# Mutations in a nanobody against a fibronectin type III domain-containing protein

The target was a fibronectin type III domain-containing protein from Mucilaginibacter.

Target sequence: MLWLDSIAPNTPRNLVVTRIPTTTSVQLRWEAPLPAKDNEPVYGYVIYRFEGEEKIDIAKPENILHIQYNATPFFMDTTALPGKTYLYVVTAIDRLKNESDRTPTMAAPVQ

Starting nanobody, numbered sequentially along the chain: EVQLVESGGGVVQPGGSLRLSCVASRISLKNLAIAWYRQTPGNQRDWLATIADLDTTVYADSVKGRFTVSRDNAKNTVYLQMNSLRPEDTALYYCRDLDFDYWGQGTLVTVSS

All structures and binding effects described here were computed, and none should be taken as an experimental result.

## Step 1: aspartate 53 to asparagine

Changing aspartate 53 to asparagine in CDR2 was predicted to stabilize the complex. Both residues lay against the target's Pro104 and Met106 and formed a main-chain hydrogen bond with its Thr105. The unchanged contacts left the gain unexplained, though a neutral amide may cost less than a charge beside these nonpolar groups. This variant became the baseline.

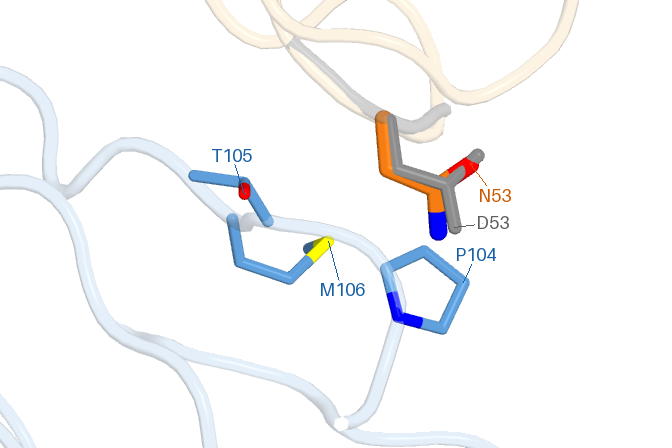
Aspartate 53 (old side chain, gray) to asparagine (new, orange), with target residues Pro104, Thr105 and Met106 in blue. In every panel, a dashed line is a polar contact in that particular model; the text counts only contacts that most of the models share.

## Step 2: aspartate 101 to serine

The calculation strongly disfavored aspartate 101 to serine in CDR3. Asp101 had formed a salt bridge with the target's Lys55, which a short, uncharged serine could not replace. No reliable binding pose emerged, and the baseline stood.

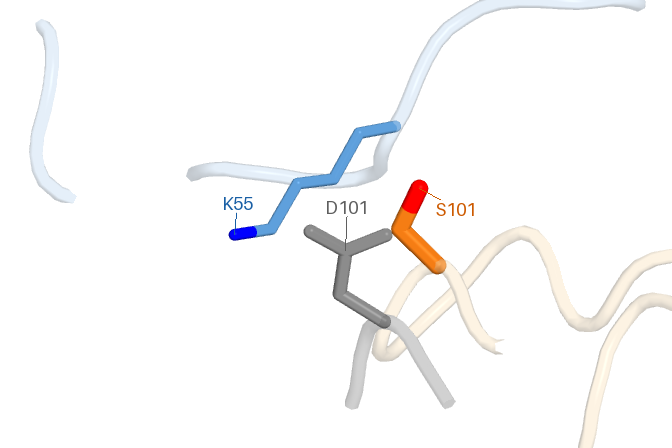
Aspartate 101 to serine, with target Lys55.

## Step 3: alanine 33 to valine

Alanine 33 to valine, in CDR1, was predicted to destabilize the complex greatly and was discarded. The alanine methyl had rested on the target's Thr105. The variant could not be placed with confidence, suggesting too little room for a branched side chain.

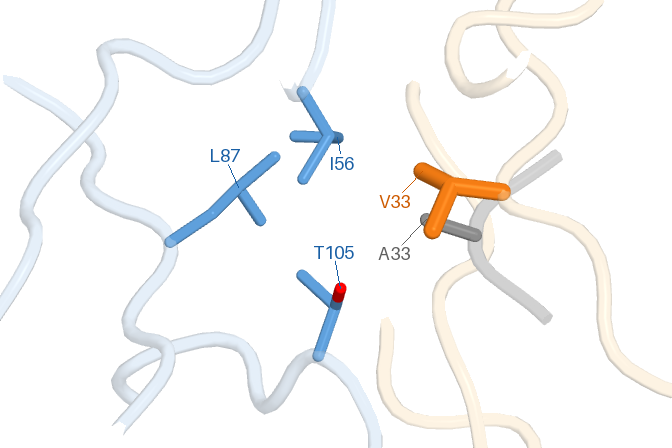
Alanine 33 to valine, with target Ile56, Leu87 and Thr105.

## Step 4: aspartate 99 to serine

Mutating aspartate 99 to serine in CDR3 was heavily disfavored by the calculation. The aspartate had made a salt bridge to the target's Arg102 and a hydrogen bond to its Thr105. Serine probably lacked the charge and reach to serve both partners, and its pose was uncertain. Asp99 stayed.

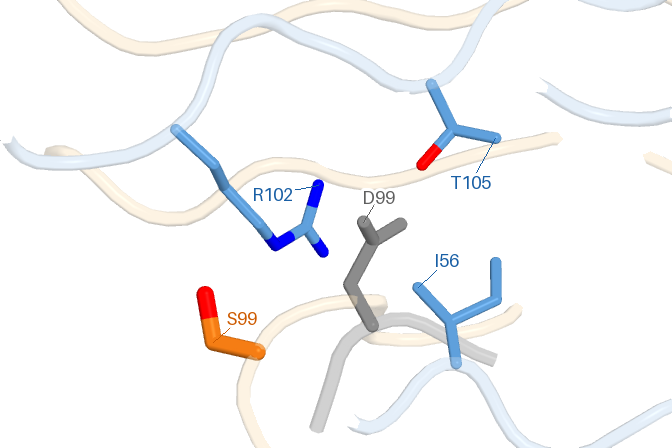
Aspartate 99 to serine, with target Ile56, Arg102 and Thr105.

## Step 5: aspartate 101 to asparagine

Aspartate 101 to asparagine was predicted to destabilize the complex, though less severely than serine had. Asn101 still touched the target's Lys55 but lost the salt bridge, and a new hydrogen bond from nanobody Arg96 to the backbone of target Glu53 did not compensate. Because the amide is nearly the same shape as the acid, the loss pointed to charge. Asp101 was retained.

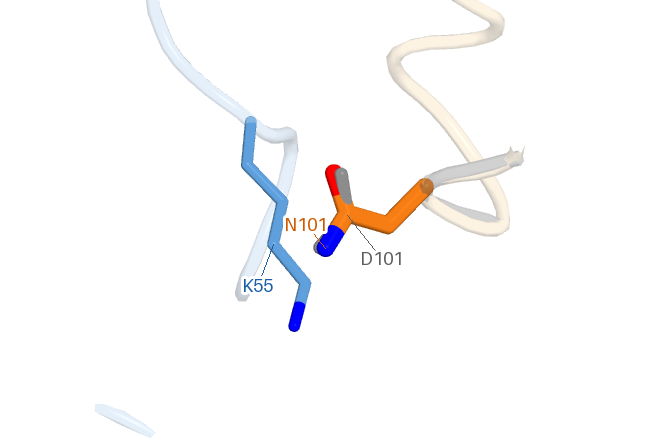
Aspartate 101 to asparagine, with target Lys55.

## Step 6: asparagine 31 to arginine, alanine 52 to tyrosine and aspartate 99 to glycine

Together, asparagine 31 to arginine, alanine 52 to tyrosine and aspartate 99 to glycine were strongly disfavored by the calculation and were dropped. In the baseline, Asn31 met the target's Pro104, Ala52 its Thr105 and Met106, and Asp99 its Arg102 and Thr105. The variant had no dependable pose. Added bulk or the missing carboxylate could have been responsible, but the effects could not be separated.

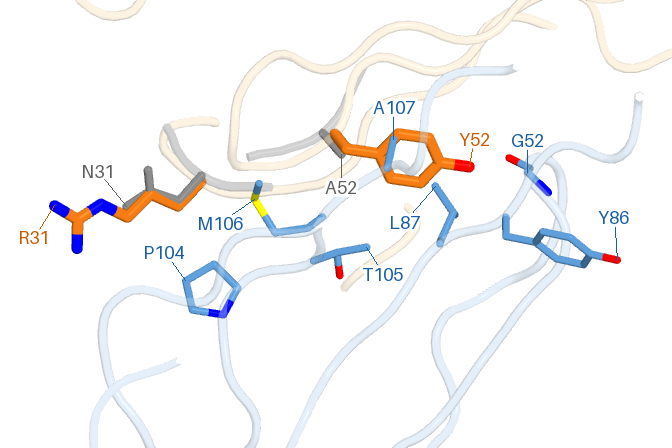
Alanine 52 to tyrosine and asparagine 31 to arginine, laid onto the earlier pose near target Pro104, Thr105 and Met106.

## Step 7: threonine 50 to glycine, leucine 98 to histidine and aspartate 101 to valine

A large destabilization was predicted for threonine 50 to glycine combined with leucine 98 to histidine and aspartate 101 to valine. Thr50 in CDR2 had hydrogen-bonded to the backbone of target Gly52 and touched the strand residue Leu87. Leu98 in CDR3 had lain along target Glu53, Glu54 and Lys55, pairing its backbone with that of Ile56, while Asp101 engaged Lys55. With no clear pose, no single mutation could be blamed, and none was kept.

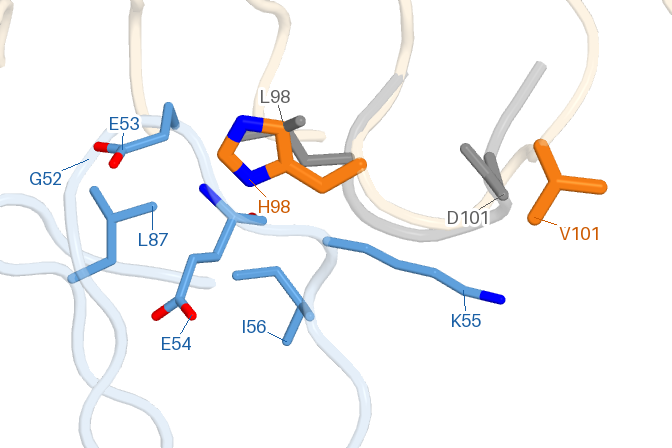
Leucine 98 to histidine and aspartate 101 to valine, laid onto the earlier pose near target Glu53, Glu54, Lys55 and Ile56.

## Step 8: leucine 54 to phenylalanine

The calculation strongly disfavored leucine 54 to phenylalanine in CDR2, so leucine remained. It had nestled against the target's Met106. Although also hydrophobic, a rigid ring may have fitted this surface poorly, and the variant found no convincing pose.

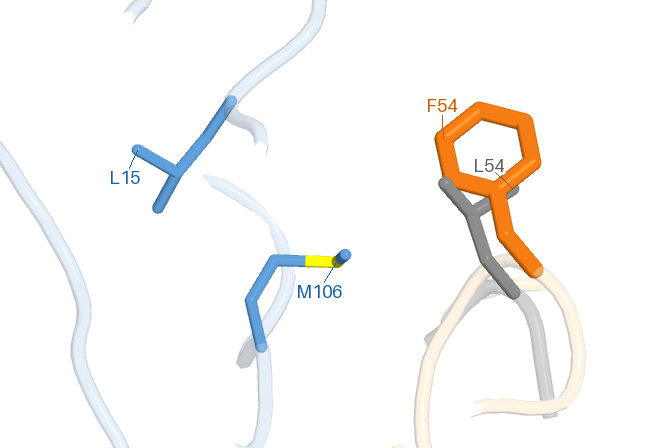
Leucine 54 to phenylalanine, with target Leu15 and Met106.

## Step 9: valine 58 to phenylalanine

Valine 58 to phenylalanine was predicted to destabilize the complex severely. The compact CDR2 valine had sat against the target's Thr85, where an aromatic ring probably caused crowding. The binding pose became uncertain, and the mutation was set aside.

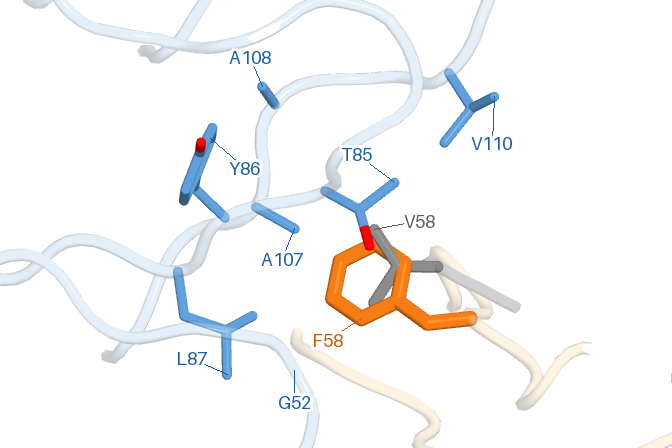
Valine 58 to phenylalanine, with target residues including Thr85, Leu87 and Ala107.

## Step 10: serine 28 to threonine

Serine 28 to threonine left the predicted stability essentially unchanged. Neither residue at this CDR1 position made a consistent contact with the target, so the extra methyl apparently had nothing to engage. The baseline kept serine.

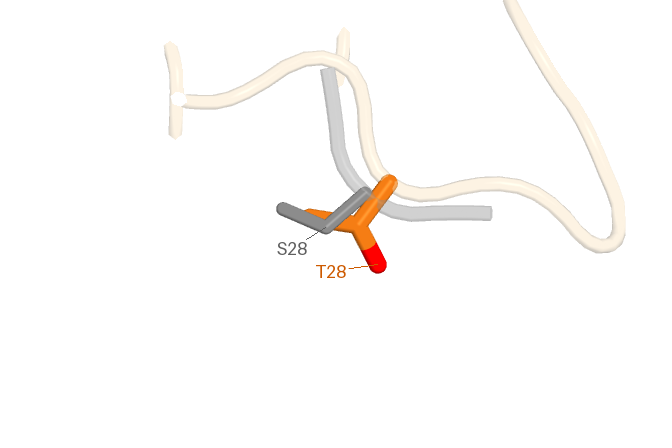
Serine 28 to threonine, with no target residue close enough to be drawn.

## Step 11: alanine 52 to threonine

Alanine 52 to threonine in CDR2 was sharply disfavored by the calculation and was not adopted. Alanine had fitted against the target's Thr105 and Met106, whereas threonine gave no trustworthy pose. The space seemed too tight for even a modest enlargement, consistent with the earlier variant containing Tyr52.

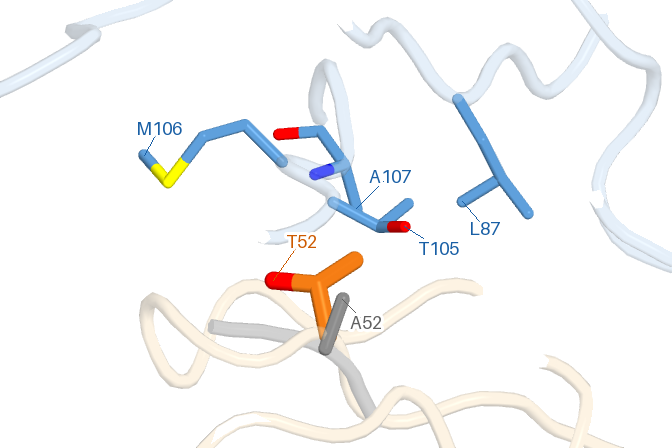
Alanine 52 to threonine, laid onto the earlier pose near target Leu87, Thr105, Met106 and Ala107.

## Step 12: threonine 56 to glycine

Threonine 56 to glycine in CDR2 was predicted to stabilize the complex and entered the baseline. Threonine had touched the target's Ala107 and hydrogen-bonded to its backbone, while glycine only grazed it. Meanwhile, nanobody Ala52 traded its contact with target Thr105 for one with Ala107. Removing the branched side chain may have let the loop settle more comfortably, outweighing the lost bond.

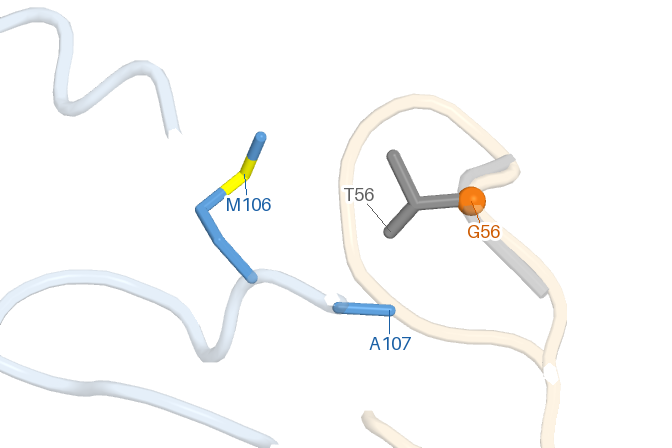
Threonine 56 to glycine, with target Met106 and Ala107.

## Step 13: asparagine 31 to tyrosine

The calculation was indifferent to asparagine 31 to tyrosine. Asn31 in CDR1 had only brushed the target's Pro104 and Thr105 in this baseline. Tyr31 lay against Pro104, as aromatic rings often do with proline, and nanobody Ala52 regained target Thr105. These added contacts brought no clear benefit, so asparagine stayed.

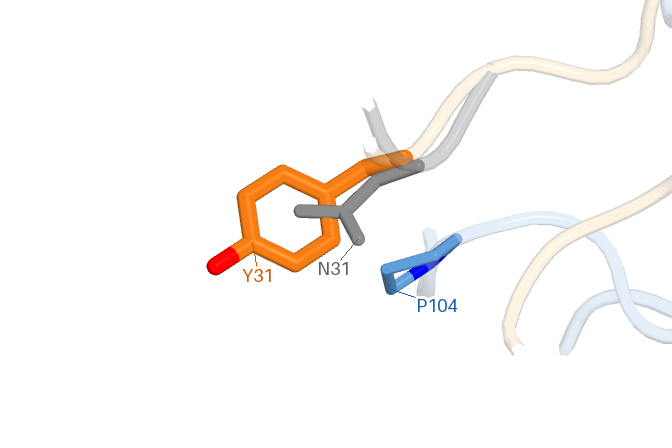
Asparagine 31 to tyrosine, with target Pro104.

## Step 14: aspartate 101 to serine

On the Gly56 baseline, aspartate 101 to serine was again predicted to destabilize the complex greatly. This time a pose was obtained: Ser101 touched the target's Lys55 without a salt bridge, and the nanobody's framework residue Trp47 lost contact with target Thr85. Proximity to the lysine appeared insufficient without the charge, and Asp101 remained.

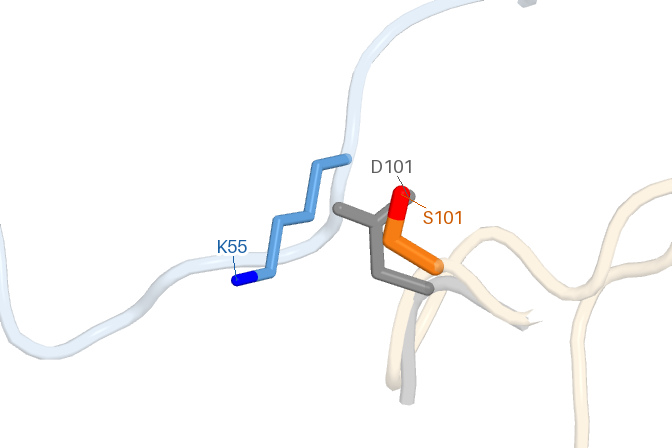
Aspartate 101 to serine, with target Lys55.

## Step 15: glycine 56 to leucine

Glycine 56 to leucine was strongly disfavored by the calculation and was discarded. Glycine had scarcely reached the target's Ala107, yet adding a large side chain left no credible pose. Along with the gain from removing threonine, this suggested that position 56 needed to be small.

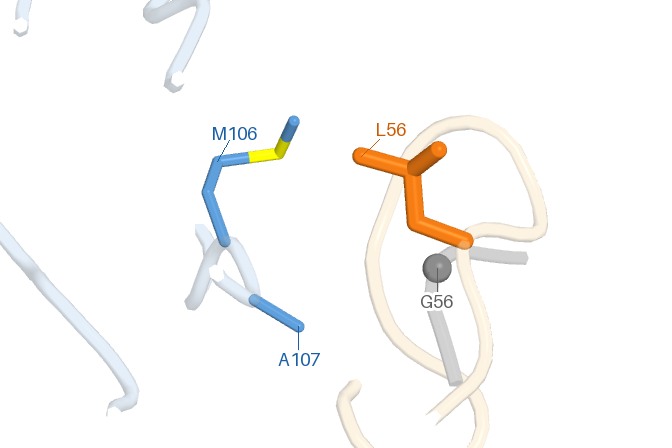
Glycine 56 to leucine, with target Met106 and Ala107.

## Step 16: aspartate 101 to valine

Introduced alone, aspartate 101 to valine was predicted to cause a large destabilization. A hydrophobic side chain could not pair with the target's Lys55 as aspartate had, and the pose was unresolved. Every neutral replacement tried here had fared worse, and the baseline kept its acid.

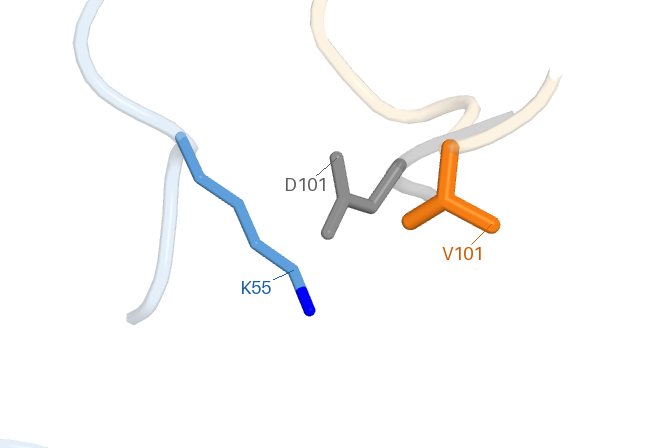
Aspartate 101 to valine, with target Lys55.

## Step 17: threonine 50 to asparagine, leucine 54 to alanine and aspartate 99 to glutamate

The calculation heavily disfavored the combination of threonine 50 to asparagine, leucine 54 to alanine and aspartate 99 to glutamate. It altered the partners of target Gly52 and Leu87, shortened the side chain on target Met106, and lengthened the acid facing target Arg102 and Thr105. Despite the conserved charge, no reliable pose emerged. The cause could not be isolated, and all three were dropped.

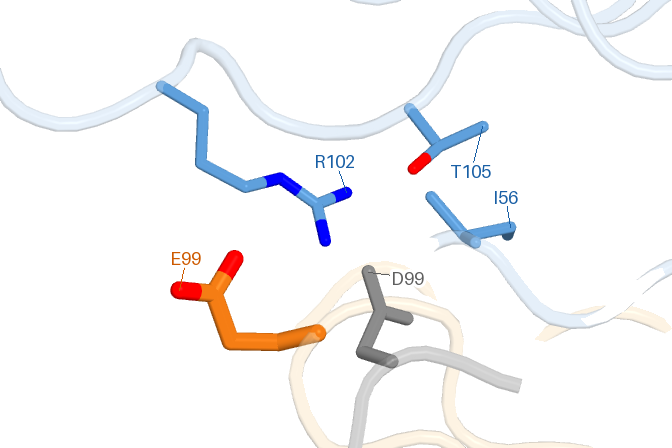
Aspartate 99 to glutamate, with target Ile56, Arg102 and Thr105.

## Step 18: asparagine 53 to proline

Asparagine 53 to proline was predicted to destabilize the complex severely, so Asn53 stayed. Besides touching the target's Pro104 and Met106, it had shared a main-chain hydrogen bond with Thr105. Proline lacks an amide hydrogen and restricts the backbone, either of which could have disrupted this pairing. The variant's position on the target was uncertain.

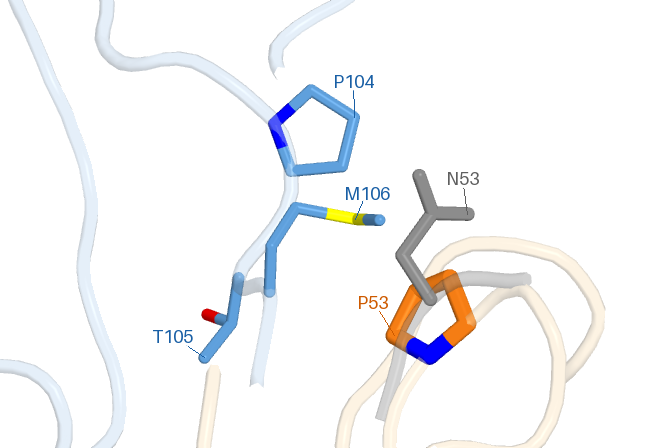
Asparagine 53 to proline, with target Pro104, Thr105 and Met106.

## Step 19: asparagine 31 to histidine, leucine 54 to arginine and glycine 56 to serine

Asparagine 31 to histidine, leucine 54 to arginine and glycine 56 to serine were together predicted to stabilize the complex, giving a new baseline. His31 lay against the target's Pro104, which asparagine had only brushed. Arg54 preserved the contact with target Met106 and added a hydrogen bond to Asn14, perhaps because its flexible chain could adapt where phenylalanine could not. Ser56 restored contact and hydrogen bonding with target Ala107 without threonine's extra methyl.

Elsewhere, nanobody Ala52 shifted from target Ala107 back to Thr105, and nanobody Val58 gained contact with Ala107. The benefit could not be assigned to any one mutation.

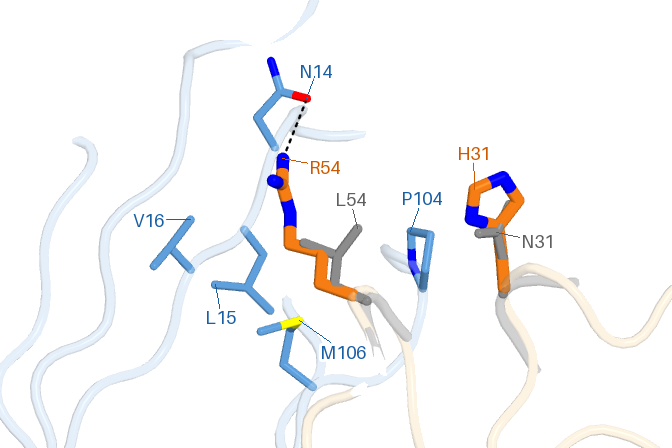
Leucine 54 to arginine and asparagine 31 to histidine, with target residues including Asn14, Pro104 and Met106.

## The resulting design

The best design carried His31, Asn53, Arg54 and Ser56. The calculation favored it far above the starting nanobody, although its modelled interface was only moderately certain.

Final sequence: EVQLVESGGGVVQPGGSLRLSCVASRISLKHLAIAWYRQTPGNQRDWLATIANRDSTVYADSVKGRFTVSRDNAKNTVYLQMNSLRPEDTALYYCRDLDFDYWGQGTLVTVSS

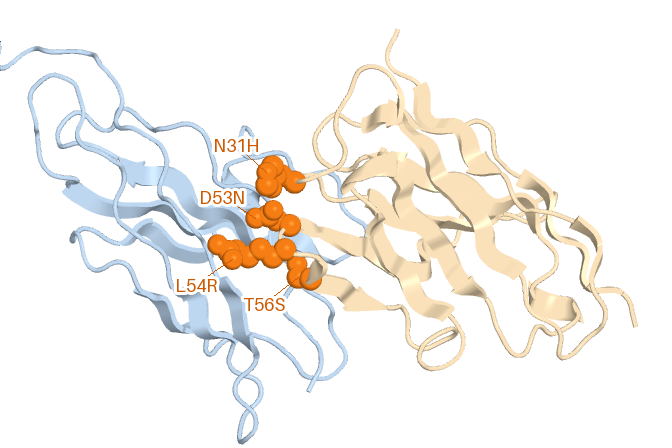
The whole final complex, with the target in pale blue, the nanobody in pale orange and side chains that differ from the start as orange spheres.

## What this target wants from a binder

Along the target loop from Pro104 to Ala107, the predictions favored a close fit: alanine at nanobody positions 33 and 52, neutral asparagine at 53 with its backbone paired to Thr105, and a small residue at 56. Arg54, spanning target Met106 and Asn14, and His31, on Pro104, were favored only as part of a combination.

The predictions also favored two aspartates in CDR3, with Asp99 facing target Arg102 and Thr105, and Asp101 beside target Lys55. The latter's salt bridge appeared in intermediate baselines but not in the starting or final model. Nanobody Tyr37, Trp47, Thr50 and Leu98 held the target loop from Gly52 to Ile56 through backbone-directed hydrogen bonds and packing, though none was tested alone. Compact Val58 covered target Thr85 and Ala107.

The changes to avoid, according to the predictions, were neutralizing either aspartate, enlarging alanine 33 or 52, and placing proline at 53, leucine at 56, or phenylalanine at 54 or 58.